The target was an inhibitor I9 domain-containing protein from an unclassified Streptomyces, possibly a single domain of it.

Target sequence: MIRYVGQSAGAAAAAPADWPTYLITVRRGLDPGTVARSYGITPVHVYRHALNGFAAPLSPEQVTALQETPLVESVEEDGAASGAGATA

Starting nanobody (VHH), numbered sequentially along the chain: QVQLVESGGGSVQPGESLRLSCQASGRLSYFLALAWYRQAPGKQRELVARILAGGATEYGDSAWGRFTISRDNTRNTVYLQMTSLNVEDTAVYYCNGERFDEDDLSTTVDYWGRGTQVTVSS

Predicted starting complex, target first:
Amino acid sequence: MIRYVGQSAGAAAAAPADWPTYLITVRRGLDPGTVARSYGITPVHVYRHALNGFAAPLSPEQVTALQETPLVESVEEDGAASGAGATA
Amino acid sequence: QVQLVESGGGSVQPGESLRLSCQASGRLSYFLALAWYRQAPGKQRELVARILAGGATEYGDSAWGRFTISRDNTRNTVYLQMTSLNVEDTAVYYCNGERFDEDDLSTTVDYWGRGTQVTVSS
């Protein structure tokens, strides 16, 4: 019998409402769902056609972890891609 | 070529501790999961502990509460800290790593070390 102990306990729980949604581009050819699962992430959407990746609300720790793995090509905050921001 | 090399096995008395190490020839960040398995003579190979890329851990019933898996990406090393060892822990311990198959990225493959012997006897 295998017992789960660790950080994946939050994988089934909804992310906090104020975590931004990110678009994660996974290295071409890799299954995006498999990558998300290995990081304890439940995606809100998985893309497998023109984009190979997933969208998910992420904590800052998850963003850092995904930016450091060679399995991920990019991590971009969804809706913040303008860069200029509408702060005015 | 990916290689996993275990070390730290040996002979100890019941109640003692050992720490096993597994060093990978490639970056640990390329693995989806890293694990320790063991096999005693005449028994099936069994999961001892697993750590996922994101840090979540799993333990087999025989290890729960006594053993701790951890990883150090800087040293490309995975550890198994074993405490309160007893004679039933005598086995060959194997390091295992799961990653995407470089020849078919839609699938995964397991890499196995050669194993390290742990013997617990009075």
């Amino acid at each position: 019998m295998i017992r789960y102990v660790g950080q994946s306990a939050g994988a089934a729980a909804a992310a906090p409402a104020d975590w931004p949604t990110y678009l994660i581009t996974v290295r071409r050819g890799l299954d995006p769902g498999t990558v998300a699962r290995s990081y304890g992430i439940t995606p809100v959407h998985v893309y497998r056609h023109a984009l190979n990746g997933f969208a998910a609300p992420l904590s800052p720790e998850q963003v850092t972890a995904l930016q450091e793995t060679p399995l991920v090509e990019s991590v971009e905050e969804d809706g913040a891609a303008s860069g200029a921001g509408a702060t005015a | 070529q990916v290689q996993l090399v275990e070390s730290g096995g040996g002979s100890v008395q019941p109640g003692e501790s050992l720490r096993l190490s597994c060093q990978a020839s490639g970056r640990l960040s390329y693995f989806l999961a890293l694990a320790w398995y063991r096999q005693a003579p005449g028994k099936q190979r069994e999961l001892v502990a697993r750590i996922l890329a994101g840090g979540a851990t799993e333990y087999g019933d025989s290890a729960w509460g006594r053993f701790t898996i951890s990883r150090d990406n800087t040293r490309n090393t995975v550890y198994l800290q074993m405490t309160s060892l007893n004679v039933e822990d005598t086995a060959v311990y194997y390091c295992n790593g799961e990653r995407f198959d470089e020849d078919d990225l839609s699938t995964t493959v397991d890499y196995w070390g050669r194993g390290t012997q742990v013997t617990v006897s009075s």

Every structure and every statement about binding here came from computation, and none was measured.

G54L+E58A, both in the binder's CDR2, had a strongly unfavorable predicted effect on binding. G54 had made a backbone-to-backbone hydrogen bond with target S38, while E58 had no stable contact. The variant could not be placed on the target with confidence. A leucine may have crowded the close backbone approach that glycine allowed, though the two mutations were not separated. The starting design remained the template.

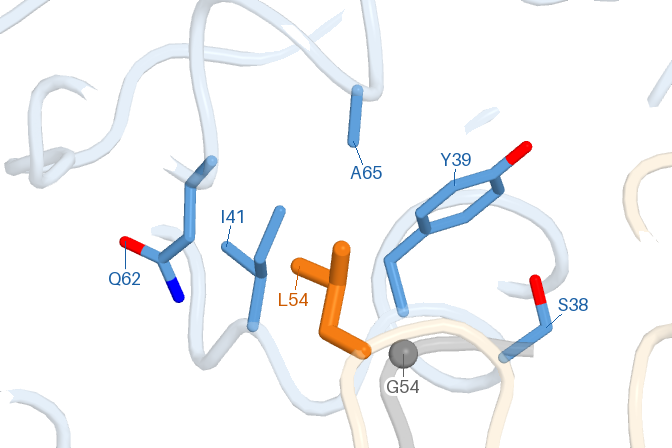
G54L is shown near target S38, Y39 and I41, with the old side chain in gray, the new one in orange and target residues in blue. Each close-up shows one of several predicted models, with close polar atoms joined by dashes; the text goes by what most predictions agree on, which may be fewer bonds.

Scoring placed R50L+Y59W below the template in predicted binding, and it was dropped. Neither CDR2 residue had held a steady contact with the target, yet the variant had no reliable pose. Lost contacts therefore did not explain the result.

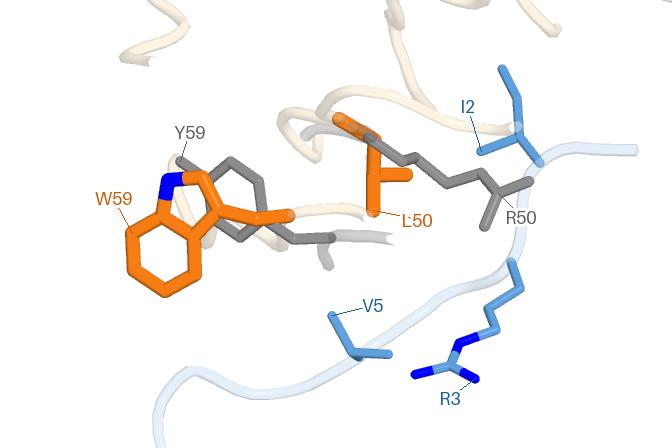
R50L and Y59W are shown with target I2, R3 and V5.

Relative to the template, A53T was predicted to bind worse. The small methyl group of this CDR2 alanine had rested against target S38 and Y39, at the end of a helix, and with threonine no dependable binding mode emerged. A larger, branched side chain may have fitted poorly so close to the helix. Alanine was kept.

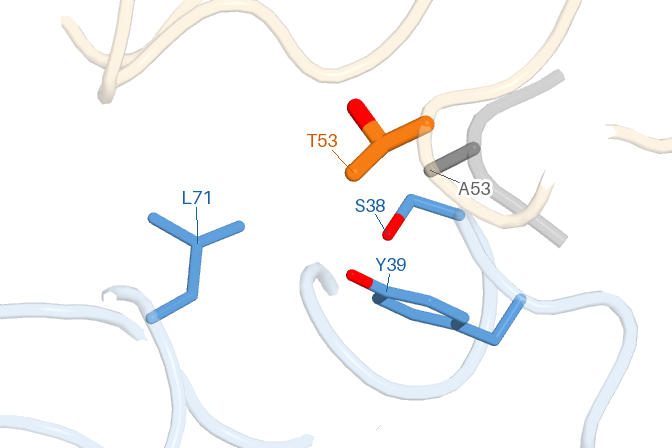
A53T is shown with target S38, Y39 and L71.

The predicted effect of L105G, in CDR3, was favorable. The leucine had packed against G29 and L30 in a target loop. Glycine gave up that packing and instead formed a backbone-to-backbone hydrogen bond with target D31. Removing the side chain plausibly let CDR3 approach or bend enough to pair main chains, which seemed worth more than the hydrophobic contact. This variant became the template.

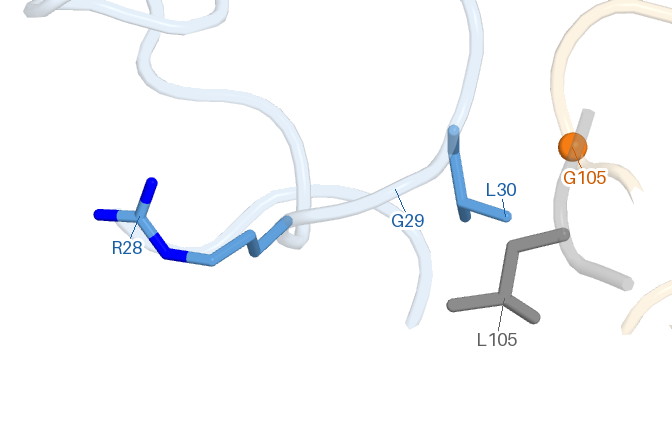
L105G is shown beside target R28, G29 and L30.

E58R+G105V scored far below the new template in predicted binding and was discarded. E58 had made no lasting contact, whereas G105 had supplied the hydrogen bond to target D31. No trustworthy pose was found. Beta-branched valine restricts the backbone and may have disfavored that bond, but the charge reversal in CDR2 could also have contributed.

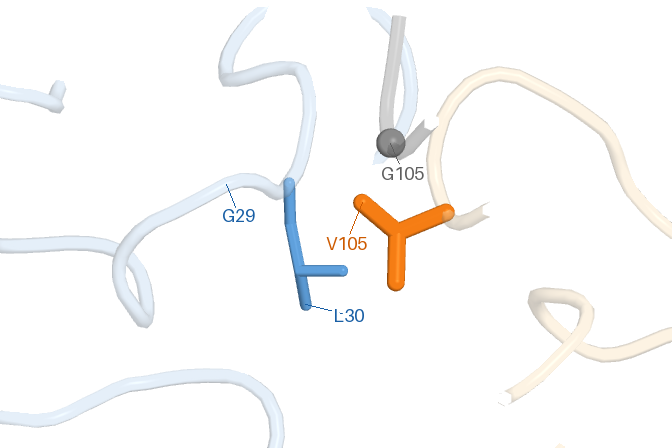
G105V is shown with target G29 and L30.

Compared with the template, F100L was predicted to bind far worse. In CDR3, F100 had lain across target L30, D31, T34, V35 and L71, a largely hydrophobic patch where a helix meets two loops. Leucine reached only target R27 and L30, and the whole binder shifted. Binder L32 lost its packing on target T34 and S38, and G105 lost its bond to target D31. This suggested that the broad, flat ring anchored the pose in a way that a smaller aliphatic group could not. F100 stayed.

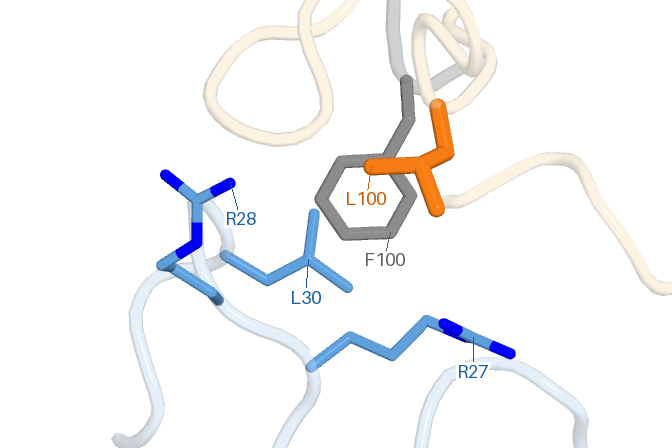
F100L is shown with target R27, R28 and L30, with the old binder laid onto the new pose.

For F100K+G105S, the computed effect on binding was strongly unfavorable, and the template was unchanged. Both the ring's packing and the glycine's hydrogen bond to target D31 had been part of the CDR3 interface, and without these residues the model found no convincing complex. Charged lysine seemed a poor match for target L30, V35 and L71, although the serine's share of the loss was unknown.

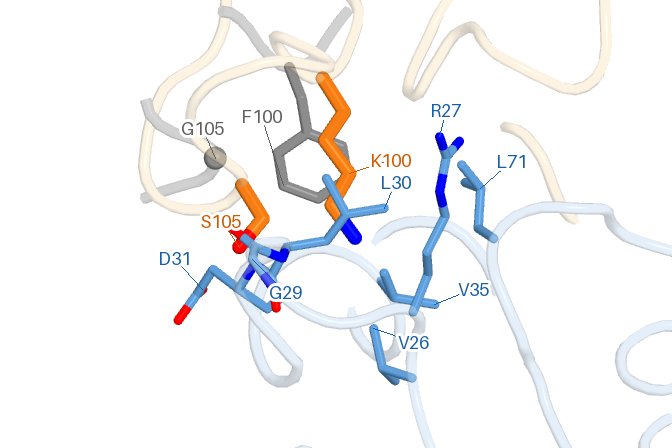
F100K and G105S are shown near target L30, D31, V35 and L71, with the variant laid onto the earlier design's pose.

Predicted binding for S29Y+F100R fell far below that of the template, so neither mutation was kept. S29, in CDR1, had only grazed target P70, while F100 had covered the hydrophobic patch. The variant's placement was uncertain. Arginine would have put a charge on that patch, a likely cost given the earlier F100 variants, but the bulky tyrosine could not be ruled out.

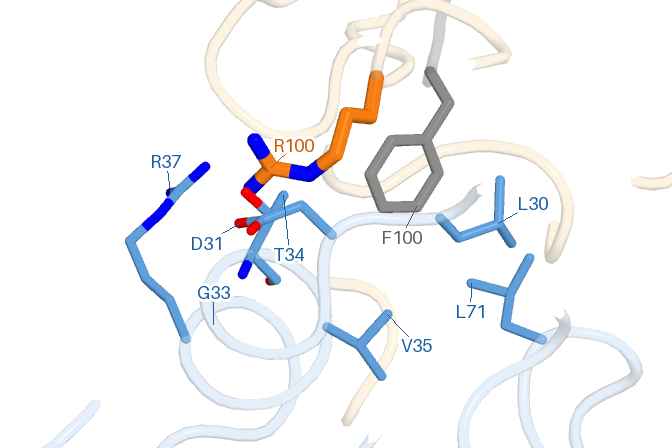
F100R is shown near target L30, D31, T34, V35 and L71, with the variant laid onto the earlier design's pose.

Relative to the template, S29T+Y30V, in CDR1, was predicted to bind better. Where serine had just brushed target P70, T29 donated a hydrogen bond to the backbone of target E68, bonded through its own backbone to target T69, and packed against T69. V30 preserved the contact with target P70 that tyrosine had made. Threonine offers both a hydroxyl and a methyl, which appeared to suit this partly polar edge, though the smaller neighbor may have helped it settle there. Both mutations entered the template.

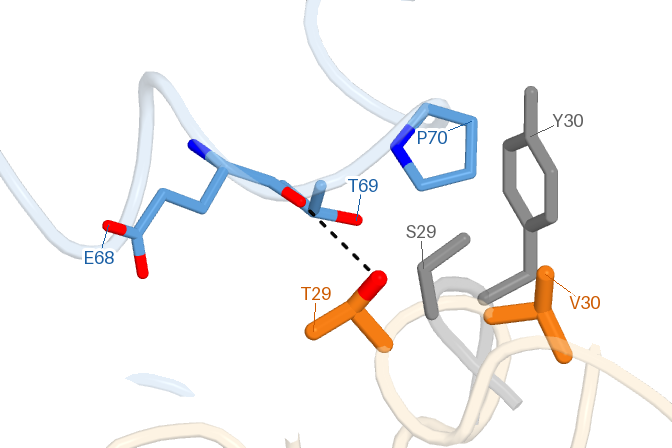
S29T and Y30V are shown with target E68, T69 and P70, with the old binder laid onto the new pose.

T107K had essentially no predicted effect on binding. Neither threonine nor lysine at this CDR3 position engaged the target consistently. Elsewhere, binder E58 picked up a contact with target I2, without evident benefit. The template was left as it was.

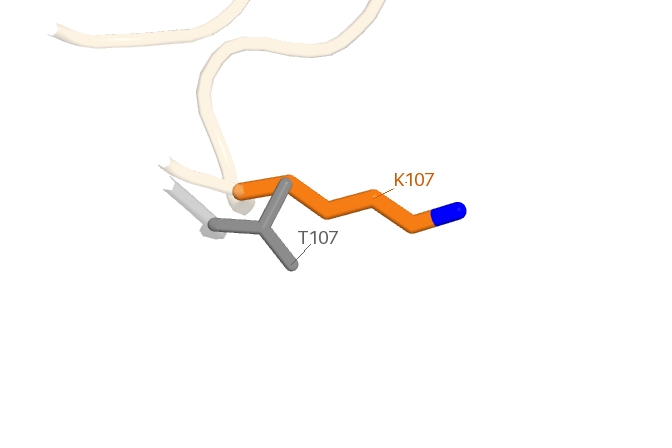
T107K is shown with no target residue close enough to be drawn.

Scoring put Y59L about level with the template in predicted binding. In this template, CDR2 residue Y59 made a backbone-to-backbone hydrogen bond with target R3 and packed against target V5, and leucine did both as well. The bond needed only the main chain, and the packing apparently did not require an aromatic ring. Tyrosine was retained.

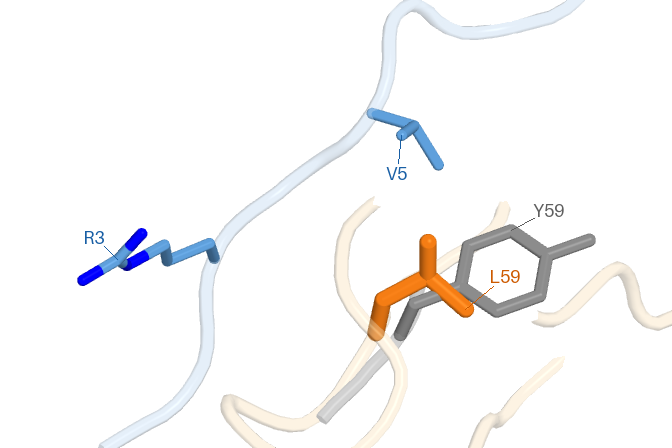
Y59L is shown with target R3 and V5.

Compared with the template, L52T+T107K was expected to bind better. L52, in CDR2, had made only glancing contact with target R37 and S38, whereas T52 hydrogen-bonded to the backbone of S38. K107 again stayed clear of the target. Because T107K alone had been neutral on the same template, L52T was the likely source of the gain. Carbonyls at the end of a helix often lack partners, and a short hydroxyl side chain can supply one where leucine cannot. Both mutations were carried forward.

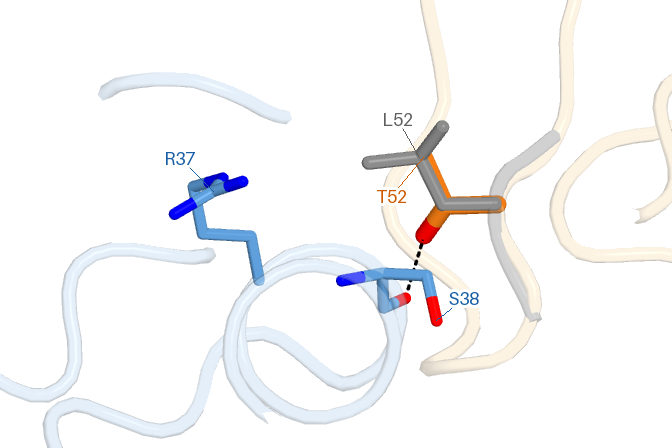
L52T is shown with target R37 and S38.

The predicted effect of G54M+F100Y was strongly unfavorable, and the pair was rejected. G54 had bonded to the backbone of target S38, and F100 had packed against target L30, T34, V35 and L71. The variant yielded no reliable complex. Methionine may have obstructed the approach to the helix, or the tyrosine hydroxyl may have been unwelcome on the hydrophobic patch, and this variant could not distinguish the two.

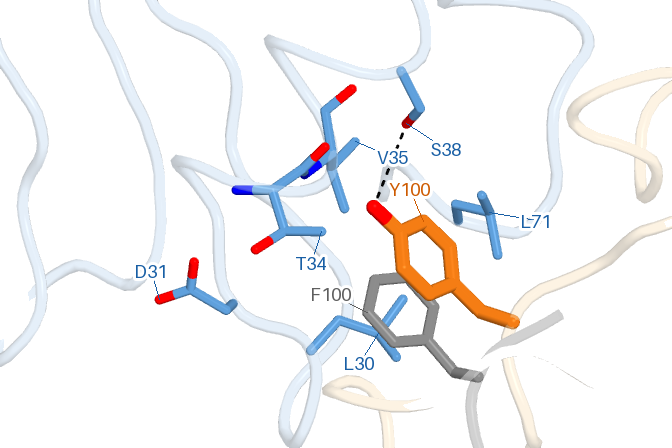
F100Y is shown with target L30, D31, T34, V35, S38 and L71.

R27Q+A56S scored roughly even with the template in predicted binding. In CDR1, R27 had skimmed target E68, T69 and P70, and glutamine packed against P70. Position 56, in CDR2, had no steady contact as either residue. Binder F100 also gained a contact with target D31, but these small adjustments seemed to matter little, and neither mutation was adopted.

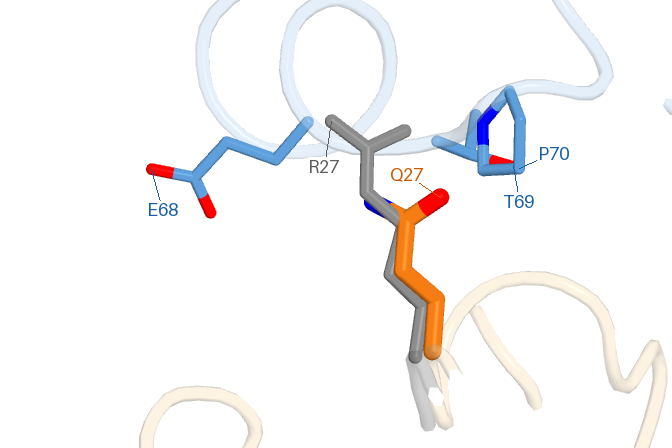
R27Q is shown with target E68, T69 and P70.

Relative to the template, T29L+G105L was predicted to bind far worse. T29 had packed against and hydrogen-bonded to target E68 and T69, while L29 held no stable contact at all. L105 returned to packing against target G29 and L30 in place of the backbone bond to D31. The variant thus lost polar contacts in both CDR1 and CDR3. Leucine had already been inferior to glycine at 105, so T29L probably did not account for the whole drop. The template stood.

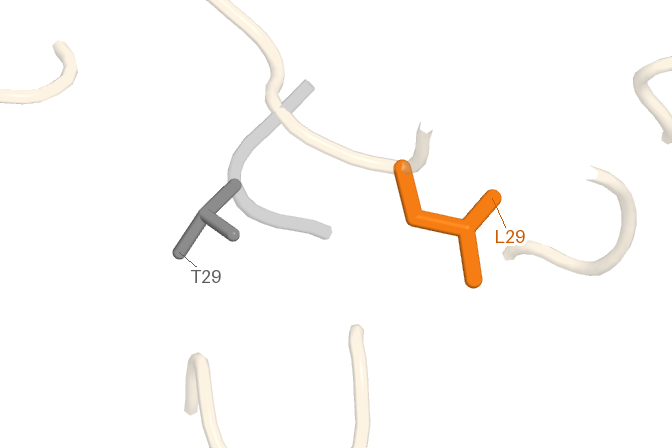
T29L is shown with the old binder laid onto the new pose and no target residue close enough to be drawn.

The computed effect of T57S on binding was neutral, and it was not adopted. This CDR2 threonine had lightly touched target V5 and G6, and serine touched target Y4 and V5 just as lightly. The lost methyl group apparently had little to do at the rim of the interface.

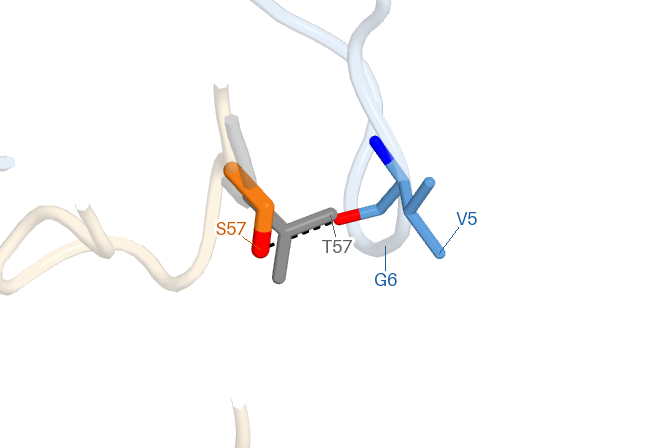
T57S is shown with target V5 and G6.

Scoring placed V30L+A53L below the template in predicted binding, and it was set aside. Binder L30 packed against target P70 as valine had. A53 had both packed against target S38 and Y39 and bonded to the S38 backbone, but L53 kept only the Y39 contact. Binder T29 also lost its packing on target E68, while F100 gained a contact with target D31. Together with A53T, this suggested limited room at position 53, although V30L may have disturbed the neighboring threonine.

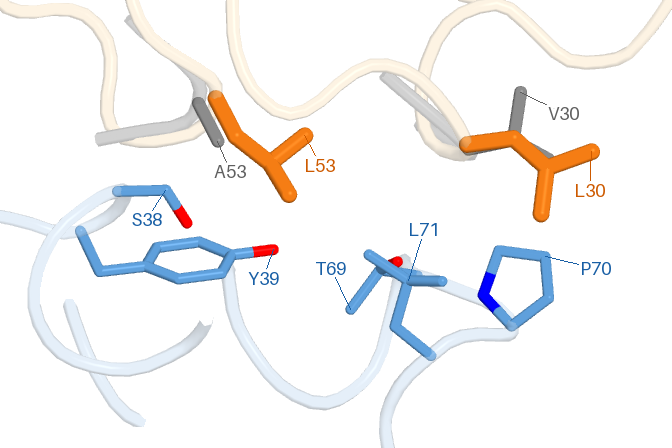
A53L and V30L are shown with target S38, Y39, T69, P70 and L71.

The best design overall carried S29T, Y30V, L52T, L105G and T107K. It was predicted to bind far better than the starting nanobody, with a confidently modelled interface.

Final sequence: QVQLVESGGGSVQPGESLRLSCQASGRLTVFLALAWYRQAPGKQRELVARITAGGATEYGDSAWGRFTISRDNTRNTVYLQMTSLNVEDTAVYYCNGERFDEDDGSKTVDYWGRGTQVTVSS

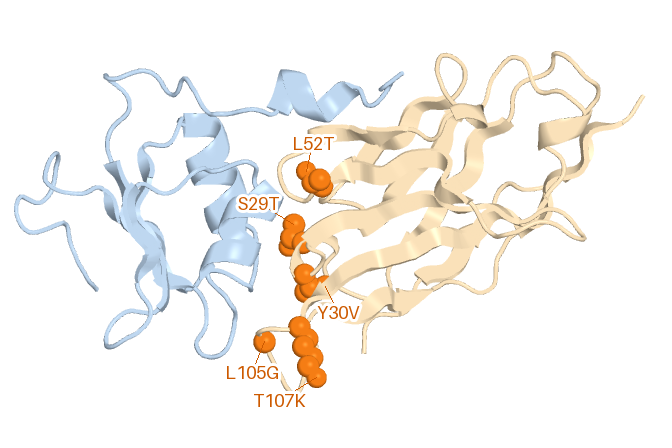
The whole final complex is shown with the target in pale blue, the binder in pale orange and the side chains that differ from the start as orange spheres.

For this target, the predictions favored one aromatic anchor flanked by small residues that allowed hydrogen bonds to the target's backbone. The anchor was binder F100, on target L30, T34, V35 and L71, with binder L32 packing nearby on T34 and S38. Around target S38, the preferred CDR2 arrangement was a hydroxyl from T52 followed by compact A53 and G54, both bonding through their main chains. Glycine at binder position 105 was favored for pairing with the backbone of target D31. In CDR1, T29 supplied hydrogen bonds and packing at target E68 and T69, while valine at 30 sufficed to cover target P70.

Binder E58 and framework W64 added packing on target Y4 and V5, though their value was never isolated. Binder positions 27, 56, 57, 59 and 107 tolerated the substitutions R27Q, A56S, T57S, Y59L and T107K. The predictions argued against replacing F100, enlarging position 53 or restoring leucine at 105. They also disfavored bulky side chains at 29 and 54, although that evidence came only from paired mutations.